Designing a nanobody against a stress-response A/B barrel protein

Our target is a stress-response A/B barrel domain-containing protein from Alphaproteobacteria: MIRHIVLLKFKDSVTEADKQSIYQELDALKGHVEGIRAFHAGPNVSVETEMMRGFNDAFWFDFESAAVRDAYLVDPHHQAAGARIVAHTKGGPEGVIVVDLEI

Our binder starts as this nanobody: QVQLVESGGALVQPGGSLRLSCAASGFAVKDNSMRWYRQAPGKEREWVAGIFFIGGFISYEDSVKGRFTISRDDARNTVYLQMNSLKPEDTAVYYCAKRSNDPREPGRLYWGQGTQVTVSS

Predicted structure:
């Protein structure tokens, strides 16, 4: 199983409503990609605030396999969500960190 | 060895168009994320547009969305930035950049020398 974790540094202009809209779009990928086991999103609530580096939000997916993660990455609905995310982050791609863990 | 050479920068009037080119060597553009950045005088370099190899998508900075189009020609190993409806605030040196997704060469950004775009009446 792959846990796909994404840390986000949103622009200051991005509202909570914008974030929830993005997260709803991501959660809907469960209807388009077989083998998504879980989705969660929310604020970074770490007390180690100096180590957050401005990445105040995160989401993650659990995929059944690396093959499911790969199918997710090329799915047109993910491509649209990915483009929207990068448009809303500080510095575009600099506002996104991706970590894949095998669990 | 990785090399990126930008060209096509010019002086243009507001509302004009330019097409920038980024000729790549030492790697295949089809196998890499390719990005355009710009740097205006006295400002930090800012991301403009990208083709992201992993995830297979294109994205734009909000201020250029709908006016600029990033594309690539795999046979010529070249990336383009079509810039329409140019504004004085688009004046900058434009840079092409690549980031390797090869695990044996982790996450390095390689830059070209840049090409100057000036939008002025």
């Amino acid at each position: 199983m792959i846990r796909h974790i994404v840390l986000l540094k949103f622009k200051d202009s991005v509202t909570e409503a914008d974030k929830q809209s993005i997260y709803q779009e991501l959660d809907a990928l469960k209807g388009h990609v077989e083998g998504i086991r879980a989705f969660h999103a929310g604020p970074n609530v770490s007390v180690e605030t100096e180590m957050m580096r401005g990445f105040n939000d995160a989401f993650w997916f659990d995929f059944e396999s690396a093959a499911v993660r790969d199918a997710y990455l090329v799915d047109p609905h993910h491509q649209a969500a990915g483009a929207r995310i990068v448009a809303h982050t500080k510095g575009g791609p600099e506002g996104v960190i991706v970590v894949d863990l095998e669990i | 060895q990785v090399q990126l050479v930008e060209s096509g920068g010019a002086l243009v009037q507001p509302g004009g168009s330019l097409r920038l080119s980024c000729a790549a060597s030492g790697f295949a553009v089809k196998d890499n994320s390719m990005r355009w950045y710009r740097q205006a005088p006295g400002k930090e370099r800012e991301w403009v547009a990208g083709i992201f190899f992993i995830g297979g998508f294109i994205s734009y900075e909000d201020s250029v969305k709908g006016r600029f189009t990033i594309s690539r020609d795999d046979a010529r190993n070249t990336v383009y930035l079509q810039m329409n409806s140019l504004k004085p605030e688009d004046t900058a040196v434009y840079y092409c950049a690549k980031r390797s997704n090869d695990p044996r060469e982790p996450g390095r950004l390689y830059w070209g020398q840049g090409t100057q775009v000036t939008v002025s009446s």

The site is largely helical, taking in target residues Leu73, Val74, Gln79, Gly82, Ala83, Val86, Ala87, Pro93 and Glu94, with Lys11, Gly91 and Gly92 in loops. We number sequentially along each chain, without an antibody scheme. Every complex here is a computed model, and every binding outcome is a prediction drawn from those models.

At the start, the nanobody's CDR2 loop lays Phe52, Phe57 and Ser59 against the site, around the target's Val86. In CDR1, Arg35 rests on the target's Pro93 and forms a salt bridge with its Glu94. The framework contributes Tyr37, Trp47, Glu61 and Asp62. All swaps are in the binder, and each candidate is built from, and compared with, the best design so far: the incumbent.

1. We begin in CDR2, with asparagine in place of Gly56 and isoleucine in place of Ser59. This candidate is predicted to bind far more weakly. In the incumbent, the Gly56 backbone hydrogen-bonds to the target's Gln79, and Ser59 to the backbone of its Ala83. The candidate cannot be placed reliably. Losing the serine hydroxyl or glycine's flexibility could be responsible; we cannot separate them.

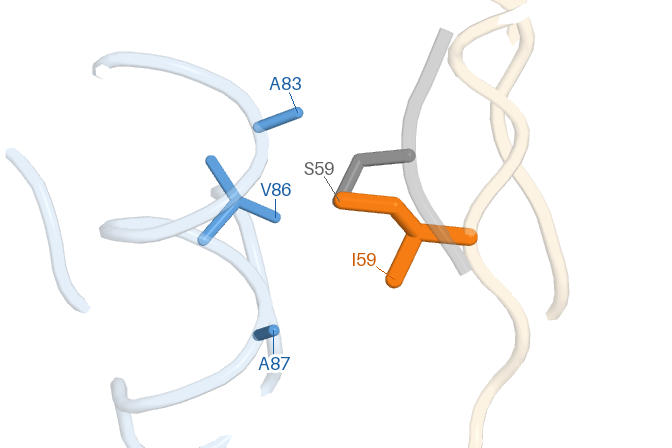
Isoleucine in place of Ser59 near target Ala83, Val86 and Ala87, with the old side chain gray, the new one orange and the target's residues blue. Dashes in these pictures mark polar contacts in a single prediction; the text goes by what most predictions agree on, which may be fewer bonds.

2. Next comes aspartate in place of Ser33, in CDR1, and the predicted effect is positive. Neither residue keeps a contact with the target, but Ser59 gains a hydrogen bond to the backbone of the target's Ala87, so the benefit may be indirect. We carry Asp33 forward.

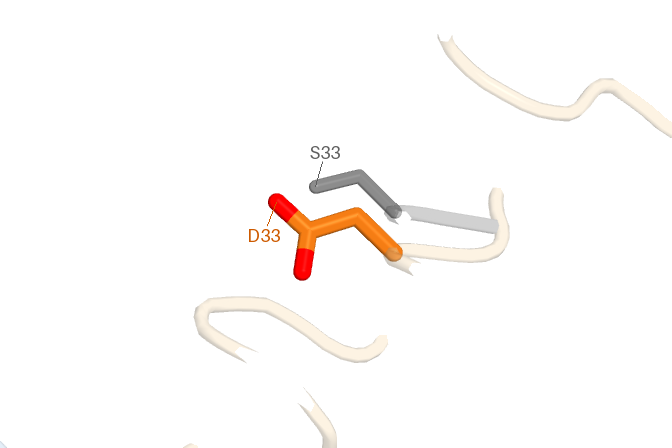
Aspartate in place of Ser33, with no target residue near enough to draw.

3. Proline in place of Ile54, together with methionine in place of Phe57, is predicted to improve binding. Pro54 reaches the target's Leu73, where isoleucine had no lasting contact. Met57 keeps target Gln79, Gly82 and Ala83 but gives up Val86. Also lost are the new bond to Ala87 and a contact between Trp47 and the target's Gly91. Proline may add nonpolar contact while stiffening CDR2, but the credit belongs to the pair, and both join the incumbent.

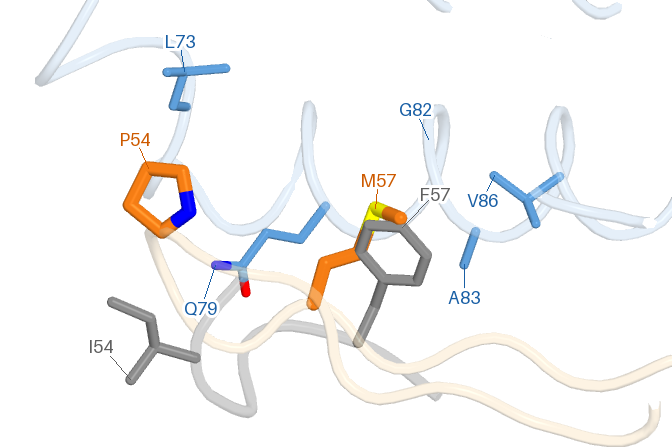
Proline in place of Ile54 and methionine in place of Phe57, with target Leu73, Gln79, Gly82, Ala83 and Val86.

4. With leucine in place of Gly55, we expect a much weaker binder. Leucine meets the target's Leu73 and Val74, but the backbone hydrogen bond to its Gln79 disappears, and Met57 loses Gln79 too. Added hydrophobic contact apparently cannot pay for disturbing this loop. Glycine stays.

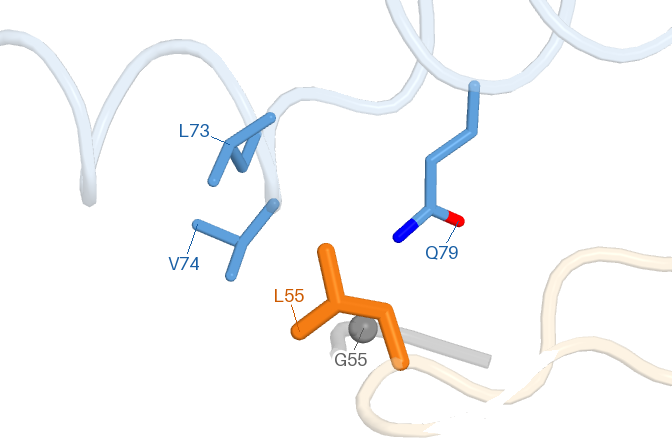
Leucine in place of Gly55, beside target Leu73, Val74 and Gln79.

5. Now take lysine in place of Arg35 and arginine in place of Ser59. The predicted effect is strongly negative. The incumbent has Arg35 on the target's Pro93 and Ser59 tucked against its Ala83 and Val86; the candidate finds no convincing arrangement. Arginine may be too long for serine's space, though this pair does not isolate it.

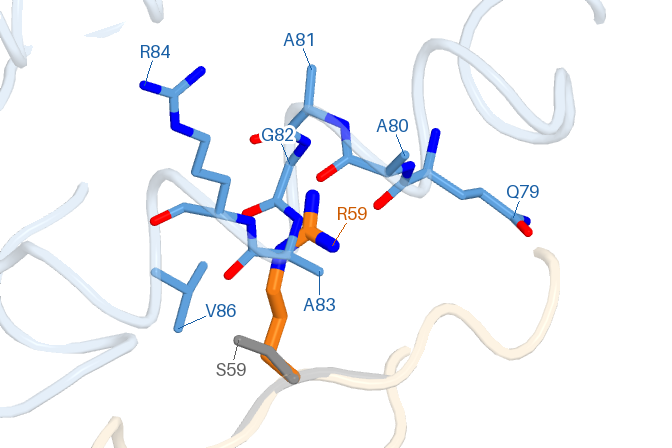
Arginine in place of Ser59, laid onto the earlier design's pose, with target residues including Gln79, Ala83 and Val86.

6. Tyrosine in place of Ser59, on its own, is predicted to impair binding severely. Where serine bonded to the backbone of the target's Ala83, we now have no dependable complex. Tyrosine also has a hydroxyl, but at the far end of a ring. All three replacements are larger than serine, which suggests that room here is tight.

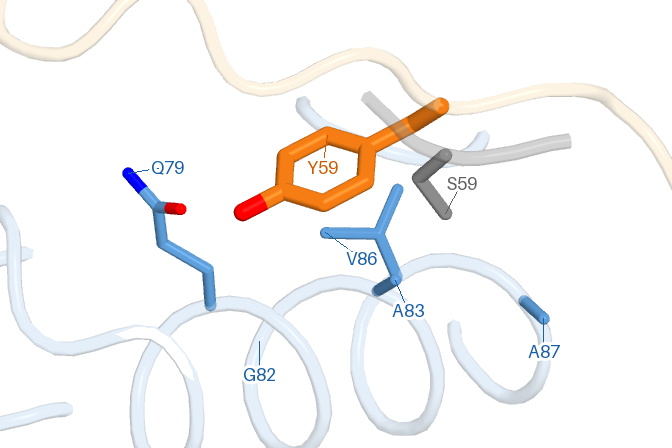
Tyrosine in place of Ser59, with target Gln79, Gly82, Ala83, Val86 and Ala87.

7. Alanine in place of Arg35 leaves predicted binding about the same. By this stage arginine only rests on the target's Pro93, without its initial salt bridge, and alanine loses even that contact. The long, charged side chain seems dispensable, but with nothing gained, the incumbent keeps it.

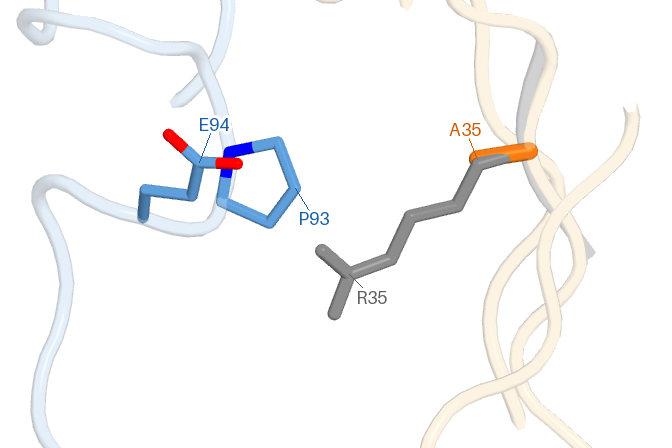
Alanine in place of Arg35, near target Pro93 and Glu94.

8. For arginine in place of Lys30, in CDR1, the predicted effect is neutral. The positive charge is preserved and neither side chain engages the target consistently, so there is little for the interface to register. Lys30 remains.

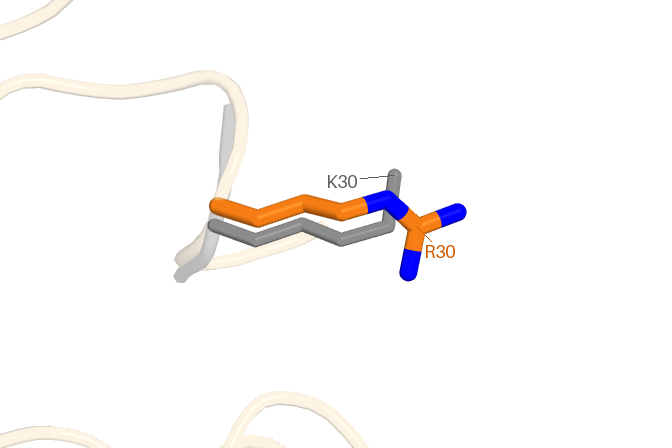
Arginine in place of Lys30, with no target residue within drawing distance.

9. Moving to CDR3, the candidate with isoleucine in place of Leu109 is predicted to bind more tightly. Both isomers merely graze the target's Glu94, so the contacts do not explain the gain. Ile109 is carried forward.

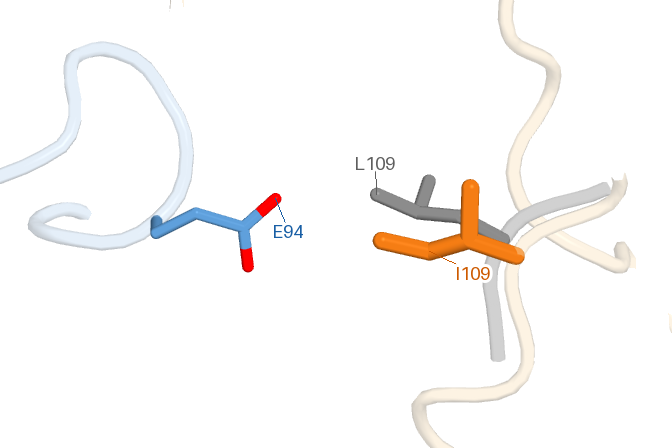
Isoleucine in place of Leu109, near target Glu94.

10. Here we combine aspartate in place of Phe52, tryptophan in place of Ile58 and lysine in place of Ile109. The result is expected to be a far weaker binder. Phe52 had covered the target's Val86 and Pro93, while Ile58 and Ile109 only brushed its Ala83 and Glu94, respectively. Now the binder's placement is uncertain. Putting a charge on that nonpolar patch is a plausible cause, but any of the three swaps could contribute.

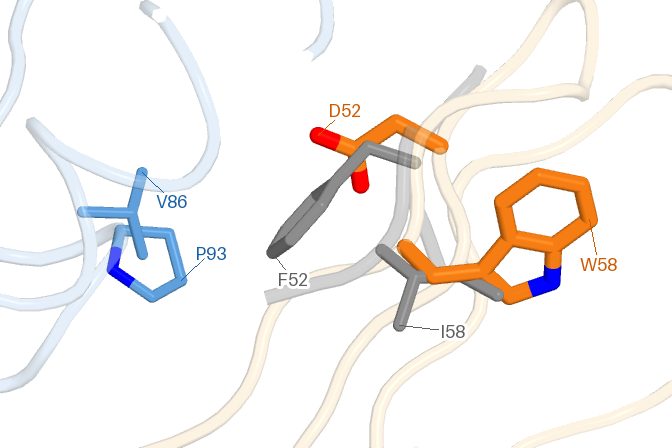
Aspartate in place of Phe52 and tryptophan in place of Ile58, with target Val86 and Pro93.

11. Threonine in place of Pro54, with tyrosine in place of Gly55, is predicted to impair binding greatly. Position 54 loses the target's Leu73, while Tyr55 picks it up and retains the backbone hydrogen bond to Gln79. That bond alone, then, does not seem sufficient. Perhaps proline and glycine give the turn a shape that other residues adopt less easily. We keep both.

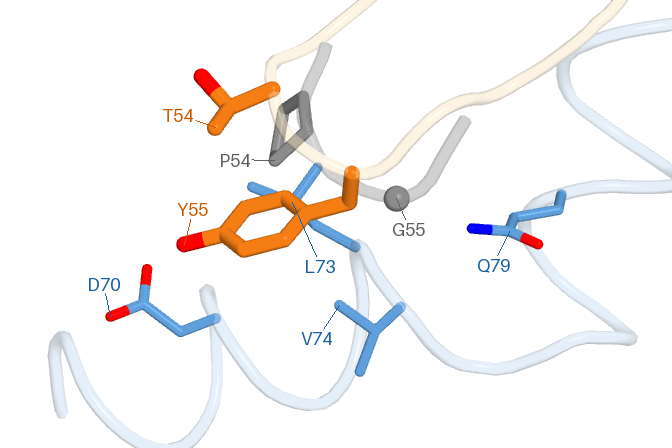
Threonine in place of Pro54 and tyrosine in place of Gly55, with target Asp70, Leu73, Val74 and Gln79.

12. Put proline in place of Met57, and the predicted effect is sharply negative. Methionine lay along the target's Gln79, Gly82 and Ala83; proline contacts only Ala83, and the binder sits differently. Its short ring and restricted backbone probably suit this stretch of helix poorly.

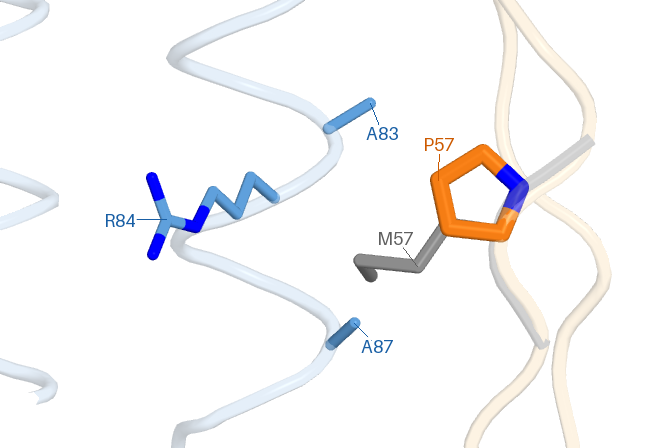
Proline in place of Met57, with the earlier binder laid onto the candidate's pose beside target Ala83, Arg84 and Ala87.

13. This candidate has valine in place of Met34, lysine in place of Ile58 and threonine in place of Asn101, one swap in each CDR. It is expected to be a stronger binder. Positions 34 and 101 have no persistent target contact before or after, and position 58 still just skims the target's Ala83. Pro54, however, now reaches target Val74 as well as Leu73, perhaps through a small loop adjustment. We cannot credit any single swap, and all three enter the incumbent.

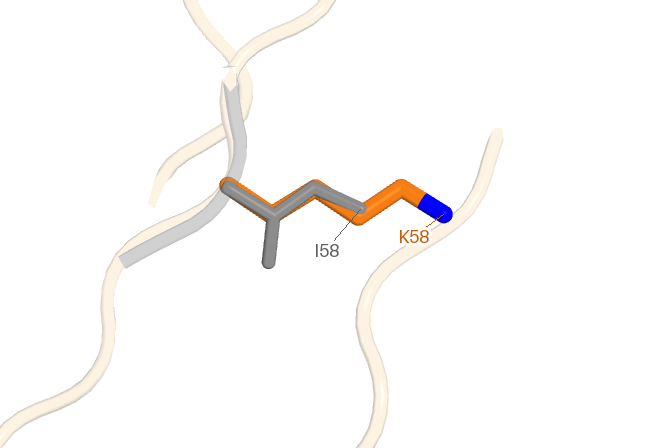
Lysine in place of Ile58, with no target residue close enough to show.

14. With methionine in place of Phe52, the nanobody is predicted to bind more weakly. Methionine holds the target's Pro93 but loses Val86, and Ser59 loses its hydrogen bond to the target's Ala83. A broad, rigid ring seems to span this patch better than a flexible chain, even a hydrophobic one.

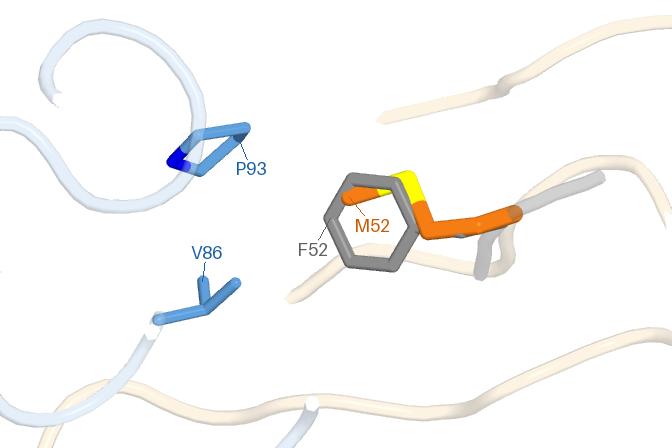
Methionine in place of Phe52, beside target Val86 and Pro93.

15. Asparagine in place of Met57 has a large negative predicted effect. Methionine's contacts with target Gln79, Gly82 and Ala83 give way to a complex too uncertain to interpret. Since phenylalanine and methionine are accommodated, and proline and asparagine fare badly, this position probably needs both reach and nonpolar surface.

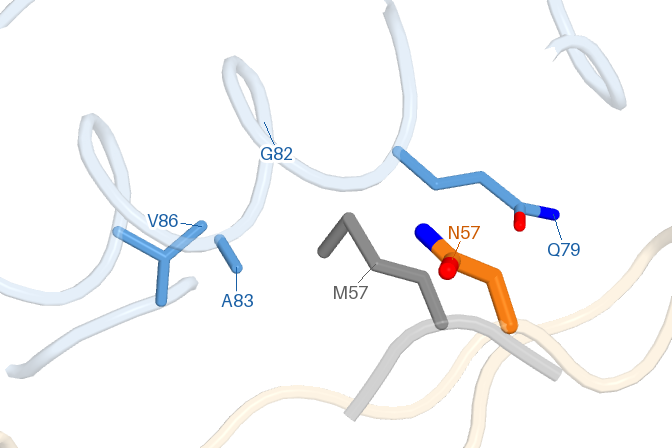
Asparagine in place of Met57, with target Gln79, Gly82, Ala83 and Val86.

16. We return to leucine in place of Gly55, now on the updated incumbent. Again it is predicted to bind much more weakly. Glycine supplied a backbone hydrogen bond to the target's Gln79; with leucine, this time, no trustworthy placement emerges. The intervening swaps appear not to have relaxed the preference for glycine.

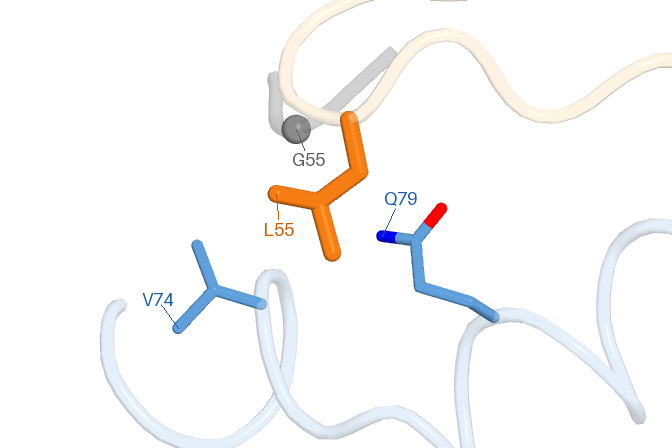
Leucine in place of Gly55, near target Val74 and Gln79.

17. Tyrosine in place of Arg35 is predicted to impair binding substantially. Like arginine, tyrosine lies against the target's Pro93, but the binder adopts a different position. Because alanine is tolerated here, the bulky ring is a likelier cause than the missing charge. The incumbent stands.

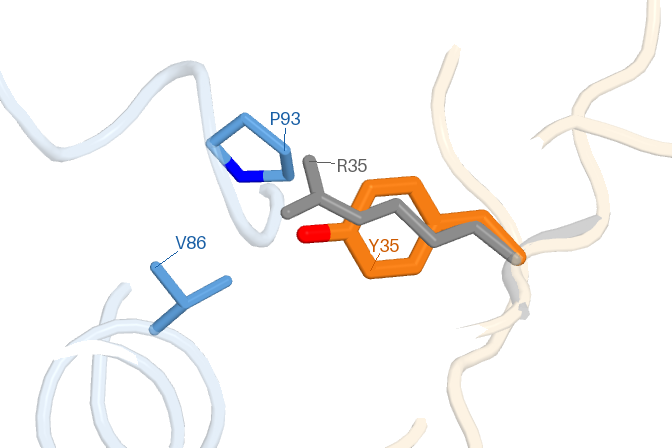
Tyrosine in place of Arg35, with the earlier binder laid onto the candidate's pose near target Val86 and Pro93.

The best design overall is candidate 13, carrying Asp33, Val34, Pro54, Met57, Lys58, Thr101 and Ile109. Its interface is modelled with confidence, and it is predicted to bind far more tightly than the starting nanobody.

Here is its sequence: QVQLVESGGALVQPGGSLRLSCAASGFAVKDNDVRWYRQAPGKEREWVAGIFFPGGMKSYEDSVKGRFTISRDDARNTVYLQMNSLKPEDTAVYYCAKRSTDPREPGRIYWGQGTQVTVSS

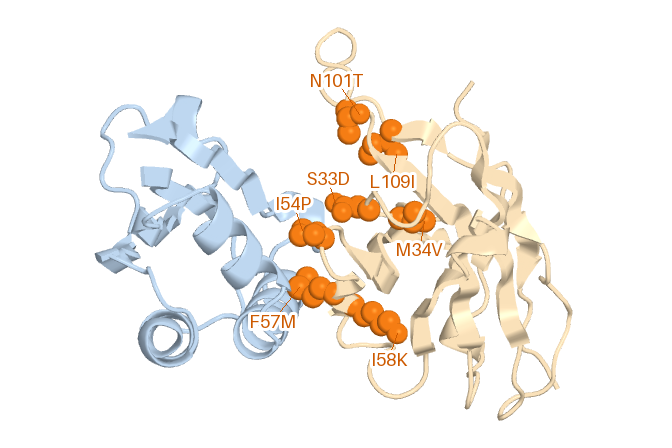
The whole final complex, with the target pale blue, the binder pale orange and side chains that differ from the start as orange spheres.

So what does this target want? The predictions favor a closely fitting CDR2: an aromatic ring at 52 over the target's Val86 and Pro93, proline at 54 against its Leu73 and Val74, and glycine at 55, bonding through the backbone to its Gln79. They also favor a long nonpolar side chain at 57 along target Gln79, Gly82 and Ala83, and a small hydrogen-bond donor, serine, at 59.

The framework completes the modelled interface, although no candidate tests it. Trp47 covers target Val86 and Gly91 through Pro93, Tyr37 hydrogen-bonds to target Glu94, and the acidic Glu61 and Asp62 pair with target Lys11. Swaps with little direct contact can also improve predicted binding. What the predictions advise against is bulk at 55 or 59, a short polar residue or proline at 57, tyrosine at 35, and giving up the ring at 52.